Client: The target is an HTH araC/xylS-type domain-containing protein from Bacteroidota: MLTIYNQTERISSNFKKLIFQNNFLESPSFFAKKLNISTSHLNDCVNSNTGKSVTYWLQNAMIVEAQRLLYYTDNDVKEIAYNLGFEDHSYFSRLFKKISNETPLSFRRKFRE

The starting nanobody, numbered sequentially along its chain, is: QVQLQESGGGLVQPGGSLRLSCAASGDISSIKVEGWYRQSPGKQRELVATILRSGKTIHVYSVKGRFTISRENAKNAWYLQMNSLKPEDTGVYYCHAILGPFDGSWGQGTQVTVSS

Predicted complex (target, then binder):
């Protein structure tokens, strides 16, 4: 019992460390392969430990990087989205608003004056 | 698959210059975005500069005007010219390629140290 809980926490912690070490989203299968487990098992561990899916954490990490680029560059939203691998700029903007509670342009204006 | 190898790192005094090179091999036609990242010990890897298929570049403010990314398609390579180097530029520099949605490839890293 305790060993099972330790494995779930360890897998989730290692997943978060991988996200931290790599600023860009990789596919869920990349992380599962890196951790030498199935994608399904990774999802179960992360959901159990954090209450959020693997996909949520990857999307969240990508939006945090988008926030950084909005703050630290002059590039437009479309260029930033493309740089992060988002081919659908409308989807990127909706995801950004979902996670950040504001549009990319509003975010940039708020922190730049 | 794409394999990336950095070169050109080293020790340099403040105010000096270095030129980093990234050589790509494998399925290079899959590369959509070429870039450079850097990492200080204990910190998250951060973007330095990228170059898009259109030729448009992204440079973070901390390096804008000092660093220039460029691409040489004939050699399957891209470069980071780093001028006016500062101690805070010290770190491991990684080249990076985006191959598709949520799919990237990293080099192994090259150390850049800016110290008196």

Consultant: All structures and binding outcomes here are computational estimates, and none has been measured.

Client: The binder's Val33 rests against target Tyr82, and its Thr57 backbone hydrogen-bonds to target Asn75. Is this binder improved by V33W+T57Y?

Consultant: It appears not; predicted binding worsens sharply. No reliable bound arrangement emerges. Both replacements add large rings, so crowding is plausible, though neither can be blamed alone. The starting design remains the current lead.

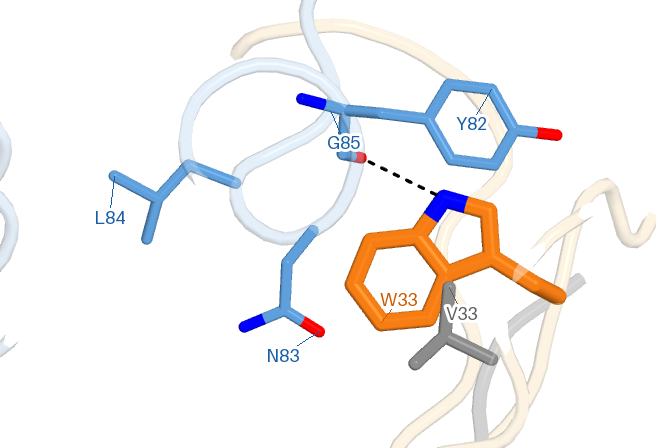
V33W beside target Tyr82 and Asn83, with the old side chain gray, the new one orange and target residues blue. Here and below, any dashes link polar atoms that lie close in one sampled model; some don't hold up in repeat predictions, and the text doesn't count them.

Client: Binder Ile58 sits against target Thr73, Asn75 and Asn83, while Pro101 and Gly104 graze target Gly85 and Glu26, respectively. What would you anticipate from I58Y+P101I+G104S?

Consultant: A steep predicted decline, with no trustworthy placement on the target. Tyrosine may be too large for Ile58's niche, but the two CDR3 replacements could also contribute.

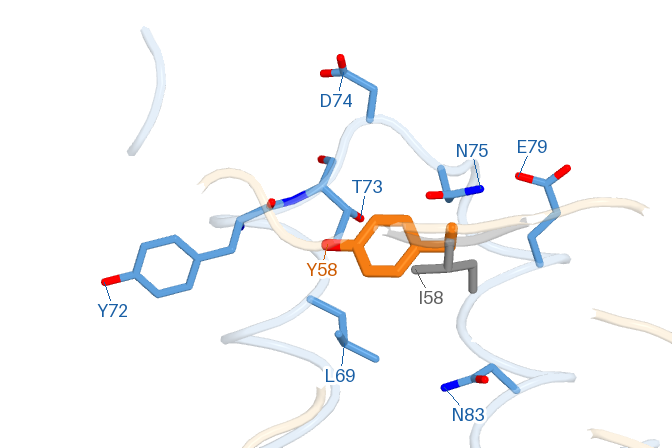
I58Y overlaid on the earlier pose, near target Thr73, Asn75 and Asn83.

Client: Binder Lys56 lies against target Glu79 and forms a salt bridge with it; Ile98 brushes target Asn83 and Gly85. Say what K56R+I98T does to the interaction.

Consultant: It tightens the modelled interaction, and this variant becomes the current lead. Arg56 keeps the salt bridge, while Thr98 lightly touches target Asn83, Leu84 and Gly85. A small polar residue may suit the backbone there, but these contacts do little to explain the gain.

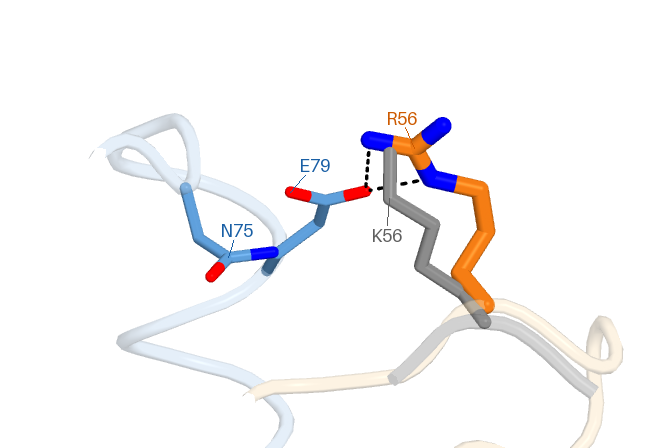
K56R with target Asn75 and Glu79.

Client: Binder Arg53 leans on target Tyr82, and Asp103 shares a backbone hydrogen bond with target Leu25. Does R53S+D103I improve the binder?

Consultant: It appears not; computed binding weakens. Ser53 hydrogen-bonds to Tyr82, but Ile103 only skims Leu25. The new bond may not make up for losing arginine's packing and the backbone link.

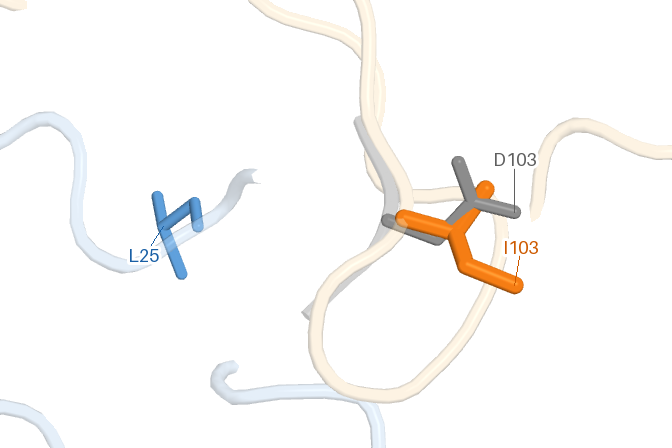
D103I beside target Leu25.

Client: Binder Lys32 forms a salt bridge with target Glu87. Phe102 nestles against target Leu58, Gln59 and Met62, with a backbone hydrogen bond to target Ser27. What would you expect from K32L+F102Y?

Consultant: A large predicted decline, without a dependable pose. Leucine cannot pair with Glu87's charge, and tyrosine brings a hydroxyl to a largely nonpolar patch. Either could be costly.

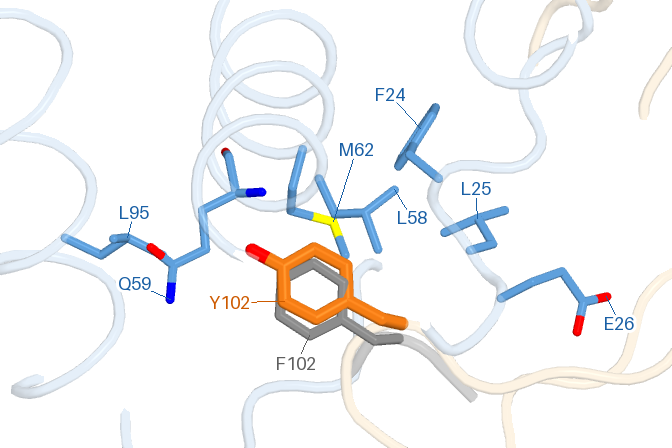
F102Y superimposed on the earlier pose, near target Leu58, Gln59 and Met62.

Client: Binder Val33 now touches target Tyr82 and Asn83, Ile58 lies against Thr73, Asn75 and Asn83, and Phe102 occupies the Met62 patch. Say what V33L+I58T+F102L does.

Consultant: It greatly loosens the predicted interaction, leaving the binder's position uncertain. Positions 58 and 102 both lose nonpolar bulk while 33 gains it, so several fits may be disturbed at once.

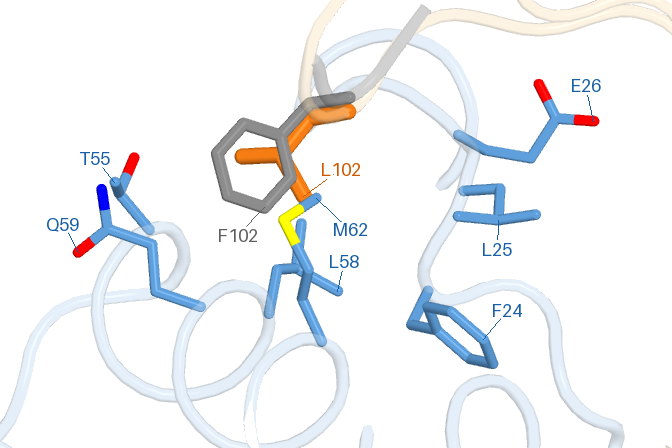
F102L with target Leu58, Gln59 and Met62.

Client: Is the binder improved by V33I+F102L, again replacing the valine beside target Tyr82 and the phenylalanine beside target Met62?

Consultant: It appears not; predicted binding falls steeply, with no convincing complex. Keeping Ile58 is therefore not enough. The failure may come from enlarging residue 33, removing the ring at 102, or both.

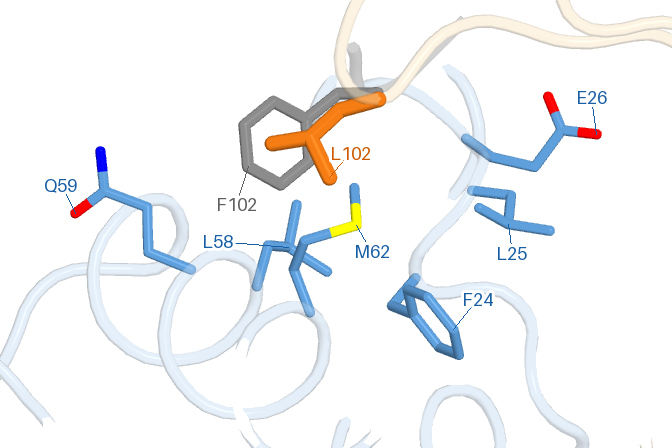
F102L laid over the earlier pose, near target Leu58, Gln59 and Met62.

Client: Binder Phe102 and Asp103 make backbone hydrogen bonds to target Ser27 and Leu25, respectively. If you tried F102P+D103S, what would you anticipate?

Consultant: A severe decline in the prediction, and no settled pose. Proline removes the aromatic ring, lacks a backbone NH and restricts the loop, any of which could upset this pairing. Ser103's share is unknown.

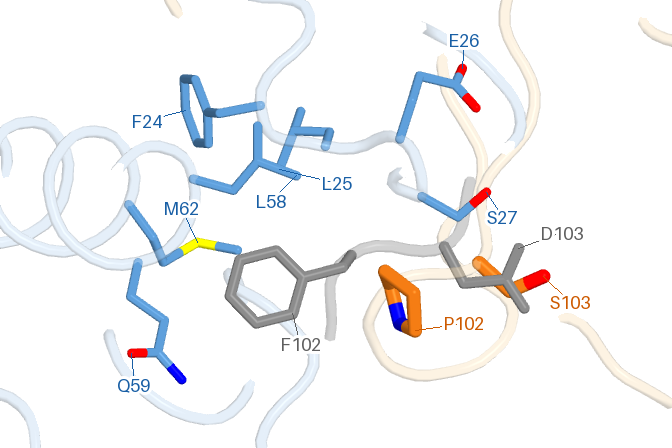
F102P+D103S overlaid on the earlier pose, near target Leu25, Ser27 and Met62.

Client: Binder Lys32 pairs with target Glu87, and Pro101 now rests on target Gly85 and Phe86. Say what K32L+P101I does.

Consultant: It loosens the modelled interaction drastically, and no credible arrangement is found. Both variants containing Leu32 fare this way, which suggests the salt bridge matters, although each carries another replacement.

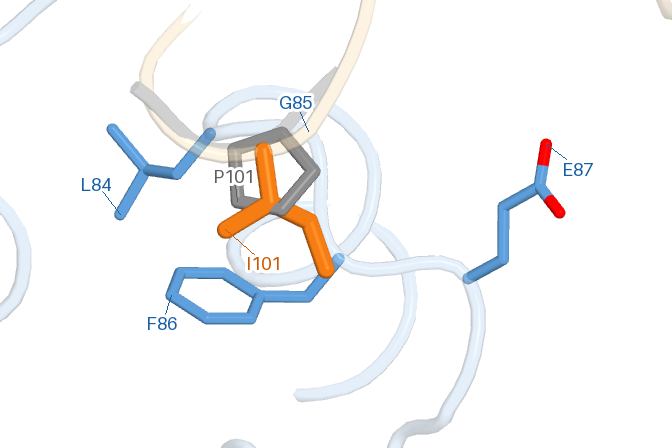
P101I superimposed on the earlier pose, near target Gly85, Phe86 and Glu87.

Client: Binder Thr50 touches and hydrogen-bonds to target Asn83, and Arg56 forms a salt bridge with target Glu79. Is the binder improved by T50A+R56K?

Consultant: It appears so in the predictions, making this the current lead. Ala50 hardly reaches Asn83, while the restored Lys56 both lies against Glu79 and pairs with its charge. Binder Thr98 gains a hydrogen bond to the target's Asn83 backbone, and binder Leu47's backbone gains one to target Arg68. A smaller residue 50 may let the surfaces settle together.

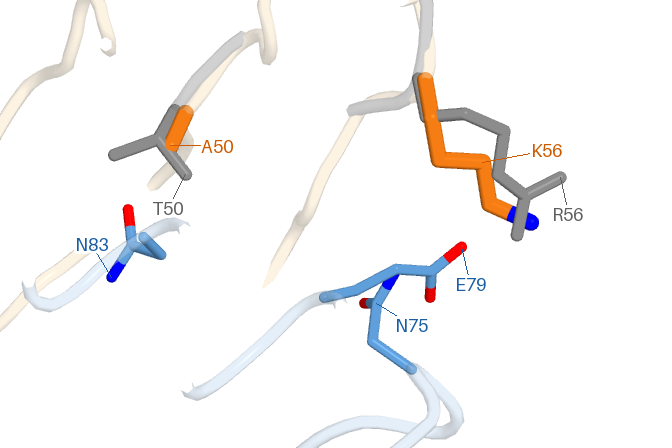
T50A+R56K with target Asn75, Glu79 and Asn83.

Client: Binder Gly100 grazes target Leu84 and Gly85, and Pro101 sits on target Gly85 and Phe86. What would you expect from G100S+P101I?

Consultant: A predicted decline. Ile101 contacts target Met62 and Phe86 and makes a backbone hydrogen bond with Gly85, but Ser100 only brushes Gly85, and binder Ile58 loses its packing against target Thr73. The loop may need glycine's flexibility, though the pair leaves that unresolved.

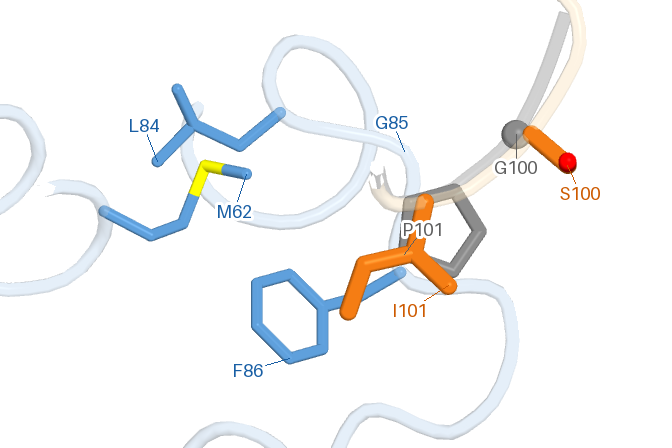
G100S+P101I with target Met62, Leu84, Gly85 and Phe86.

Client: Binder Val33 contacts target Tyr82 and Asn83, Ser54 has no lasting target contact, and Pro101 lies on target Gly85 and Phe86. Say what V33S+S54D+P101I does.

Consultant: It tightens the computed interaction, and all three replacements enter the current lead. Ser33 hydrogen-bonds to Asn83, while Asp54 still has no steady partner. Ile101 lies against target Gly85, Phe86 and Tyr91 and makes a backbone hydrogen bond with Gly85, plausibly using the NH that proline lacks.

Binder Lys32 gains packing and a backbone hydrogen bond with Tyr82, and Val60 meets target Tyr72, although Tyr37 loses its packing on target Leu25. Since Ile101 also appears in weaker variants, its value seems to depend on the accompanying replacements.

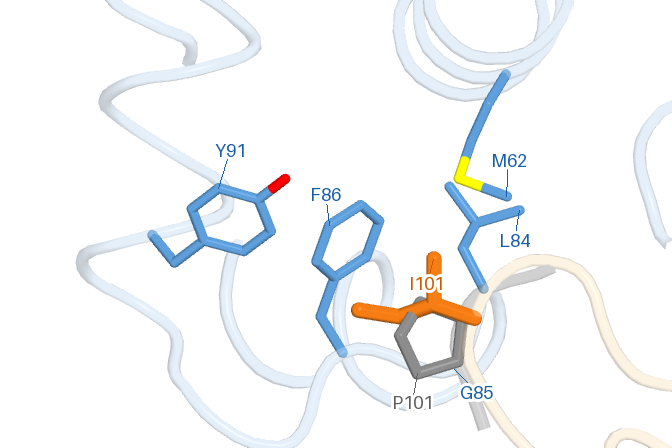
P101I with target Gly85, Phe86 and Tyr91.

Client: Binder Arg53 leans on target Tyr82, Ile101 covers target Gly85, Phe86 and Tyr91, and Phe102 occupies the Met62 patch. Does R53Y+I101S+F102M improve the binder?

Consultant: It appears not; predicted binding drops sharply, with no reliable pose. Shrinking residue 101 while removing the neighbouring ring may strip too much nonpolar surface from CDR3. Tyr53's effect cannot be separated.

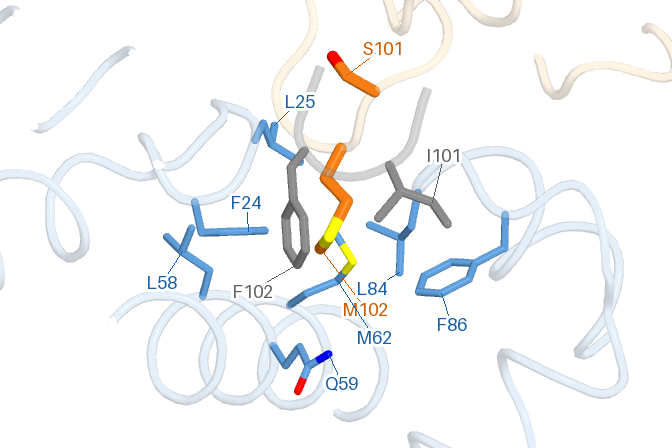
I101S+F102M laid over the earlier pose, near target Leu58, Met62 and Phe86.

Client: Binder Thr98 hydrogen-bonds to the backbone of target Asn83, and Phe102 contacts target Ser27, Leu58, Gln59 and Met62. What would you anticipate from T98L+F102Q?

Consultant: A large computed decline. Leu98 rests on target Asn83 and Gly85 without the hydrogen bond, and Gln102 retains only Met62. Binder Ser33 also loses its bond to Asn83, and Lys32 and Ile58 lose some packing. New contacts from binder Tyr37 and Arg53 apparently cannot compensate. Each replacement seems to put the wrong polarity at its site.

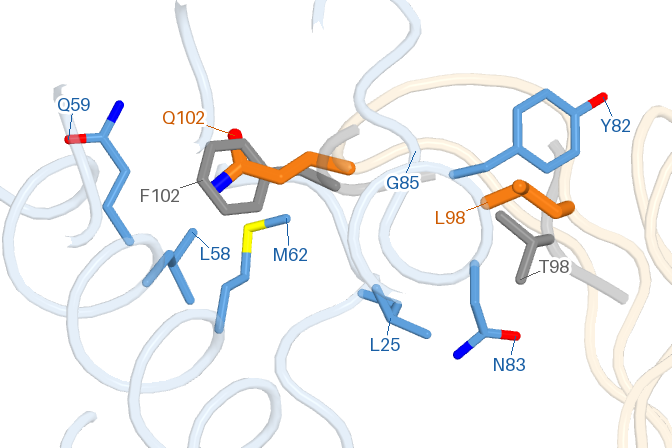
T98L+F102Q with target Met62, Asn83 and Gly85.

Client: Binder Ala50 just brushes target Asn83, and Phe102 sits against target Leu58, Gln59 and Met62. Say what A50I+F102Y does.

Consultant: It greatly loosens the predicted interaction, leaving no dependable placement. Isoleucine may crowd Asn83, and tyrosine's hydroxyl may fit poorly, as suspected with K32L+F102Y.

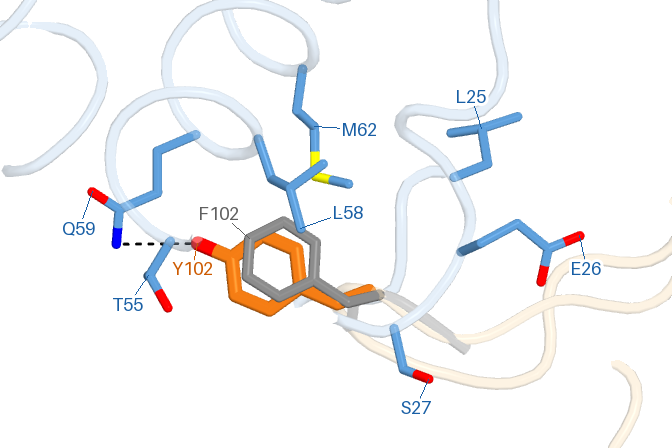
F102Y with target Ser27, Leu58, Gln59 and Met62.

Client: Binder Lys56 pairs with target Glu79, His96 skims target Leu25, and Phe102 holds the Met62 patch. Is the binder improved by K56R+H96W+F102M?

Consultant: It appears not; modelled binding worsens. Arg56 keeps the Glu79 contacts, Trp96 rests on Leu25, and binder Ile101 reaches Met62. Met102 preserves the backbone bond to target Ser27 and touches Leu58 and Met62, but loses Gln59. Methionine may be only a partial substitute for the ring.

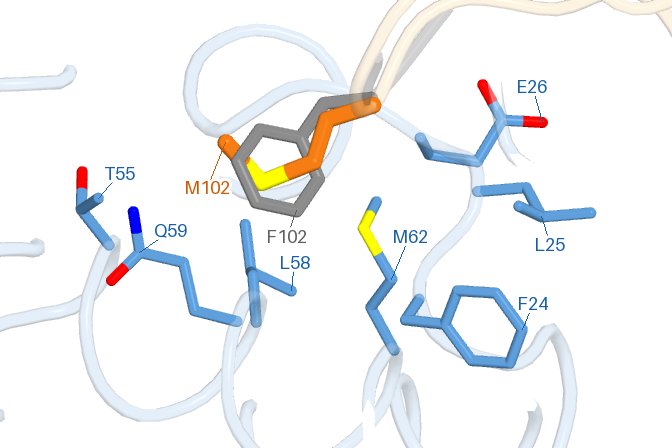
F102M with target Leu58, Gln59 and Met62.

Client: Binder Leu52 contacts target Glu79, Tyr82 and Asn83, Ile101 covers target Gly85, Phe86 and Tyr91, and Asp103 now only grazes target Leu25. What would you expect from L52F+I101T+D103N?

Consultant: A steep predicted decline, despite some new contacts. Phe52 keeps the same partners, Asn103 makes a backbone bond with Leu25, and Thr101 adds a hydrogen bond to Gly85's backbone. However, Thr101 gives up packing on Gly85 and Tyr91, binder Ser33 loses its Asn83 bond, and Arg53 slips off Tyr82. The added polar bonds probably cannot replace that fit.

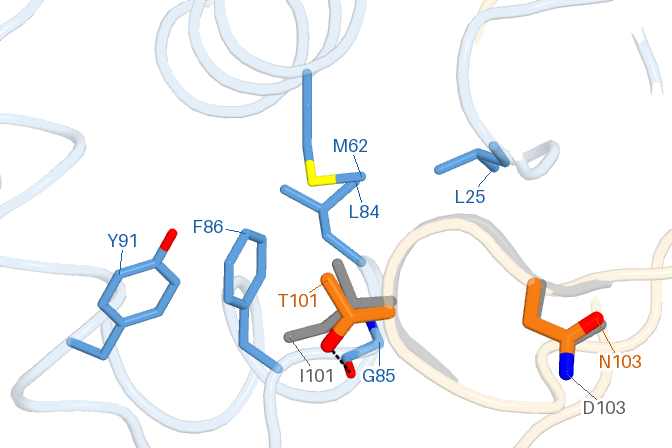
I101T+D103N with target Leu25, Gly85, Phe86 and Tyr91.

Client: Binder Ile58 lies against target Thr73, Asn75 and Asn83, and Thr98 hydrogen-bonds to the Asn83 backbone. Say what I58L+T98I does.

Consultant: It loosens the computed interaction substantially. Leu58 keeps the same neighbours, but Ile98 touches Asn83 without a hydrogen bond. Binder Arg53 gains a salt bridge to target Glu87, while Ser33 loses its Asn83 bond, and Lys32 and Glu46 lose packing on target Tyr82 and Arg68, respectively. Together with T98L+F102Q, this suggests that threonine's hydroxyl helps organize the region.

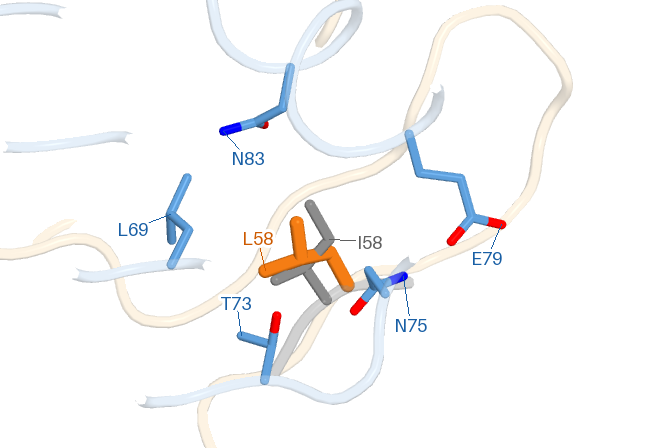
I58L with target Thr73, Asn75 and Asn83.

Client: Which design comes out best overall?

Consultant: The current lead, which differs from the start by V33S+T50A+S54D+I98T+P101I. It has a confidently modelled interface and is predicted to bind far better than the start: QVQLQESGGGLVQPGGSLRLSCAASGDISSIKSEGWYRQSPGKQRELVAAILRDGKTIHVYSVKGRFTISRENAKNAWYLQMNSLKPEDTGVYYCHATLGIFDGSWGQGTQVTVSS

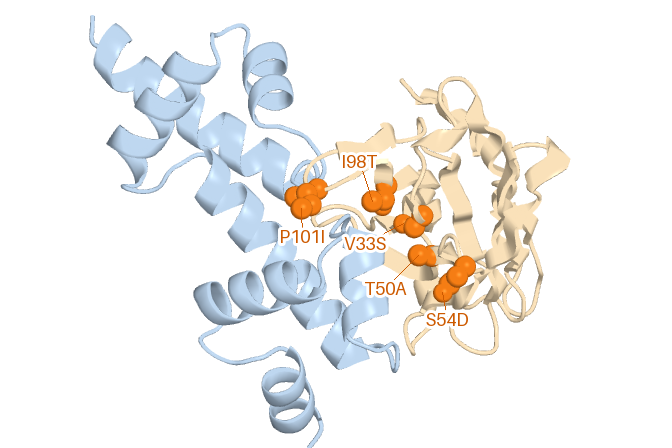
The final complex, with the target pale blue, the binder pale orange and side chains that differ from the start as orange spheres.

Client: What does this target want from a binder?

Consultant: Around target Asn83, the predictions favor small residues: Ser33 and Thr98 for hydrogen bonds and a compact Ala50, flanked by nonpolar Leu52 and Ile58. In CDR3, they favor Gly100, then Ile101 against target Phe86 and Tyr91, and Phe102 against target Leu58, Gln59 and Met62, with backbone bonds to Gly85 and Ser27.

The favored design also matches charges, pairing binder Lys32, Glu46, Lys56 and Lys64 with target Glu87, Arg68, Glu79 and Asp74, respectively. Framework Tyr61 lies along target Tyr72 to Asp74 and hydrogen-bonds to Arg112, though no variant tests its importance.

The predictions argue against extra bulk at 33 or 50, a nonpolar residue at 32, small polar residues at 101, and replacing Ile58, Thr98 or Phe102. Every variant combines replacements, so these preferences are inferences from recurring patterns.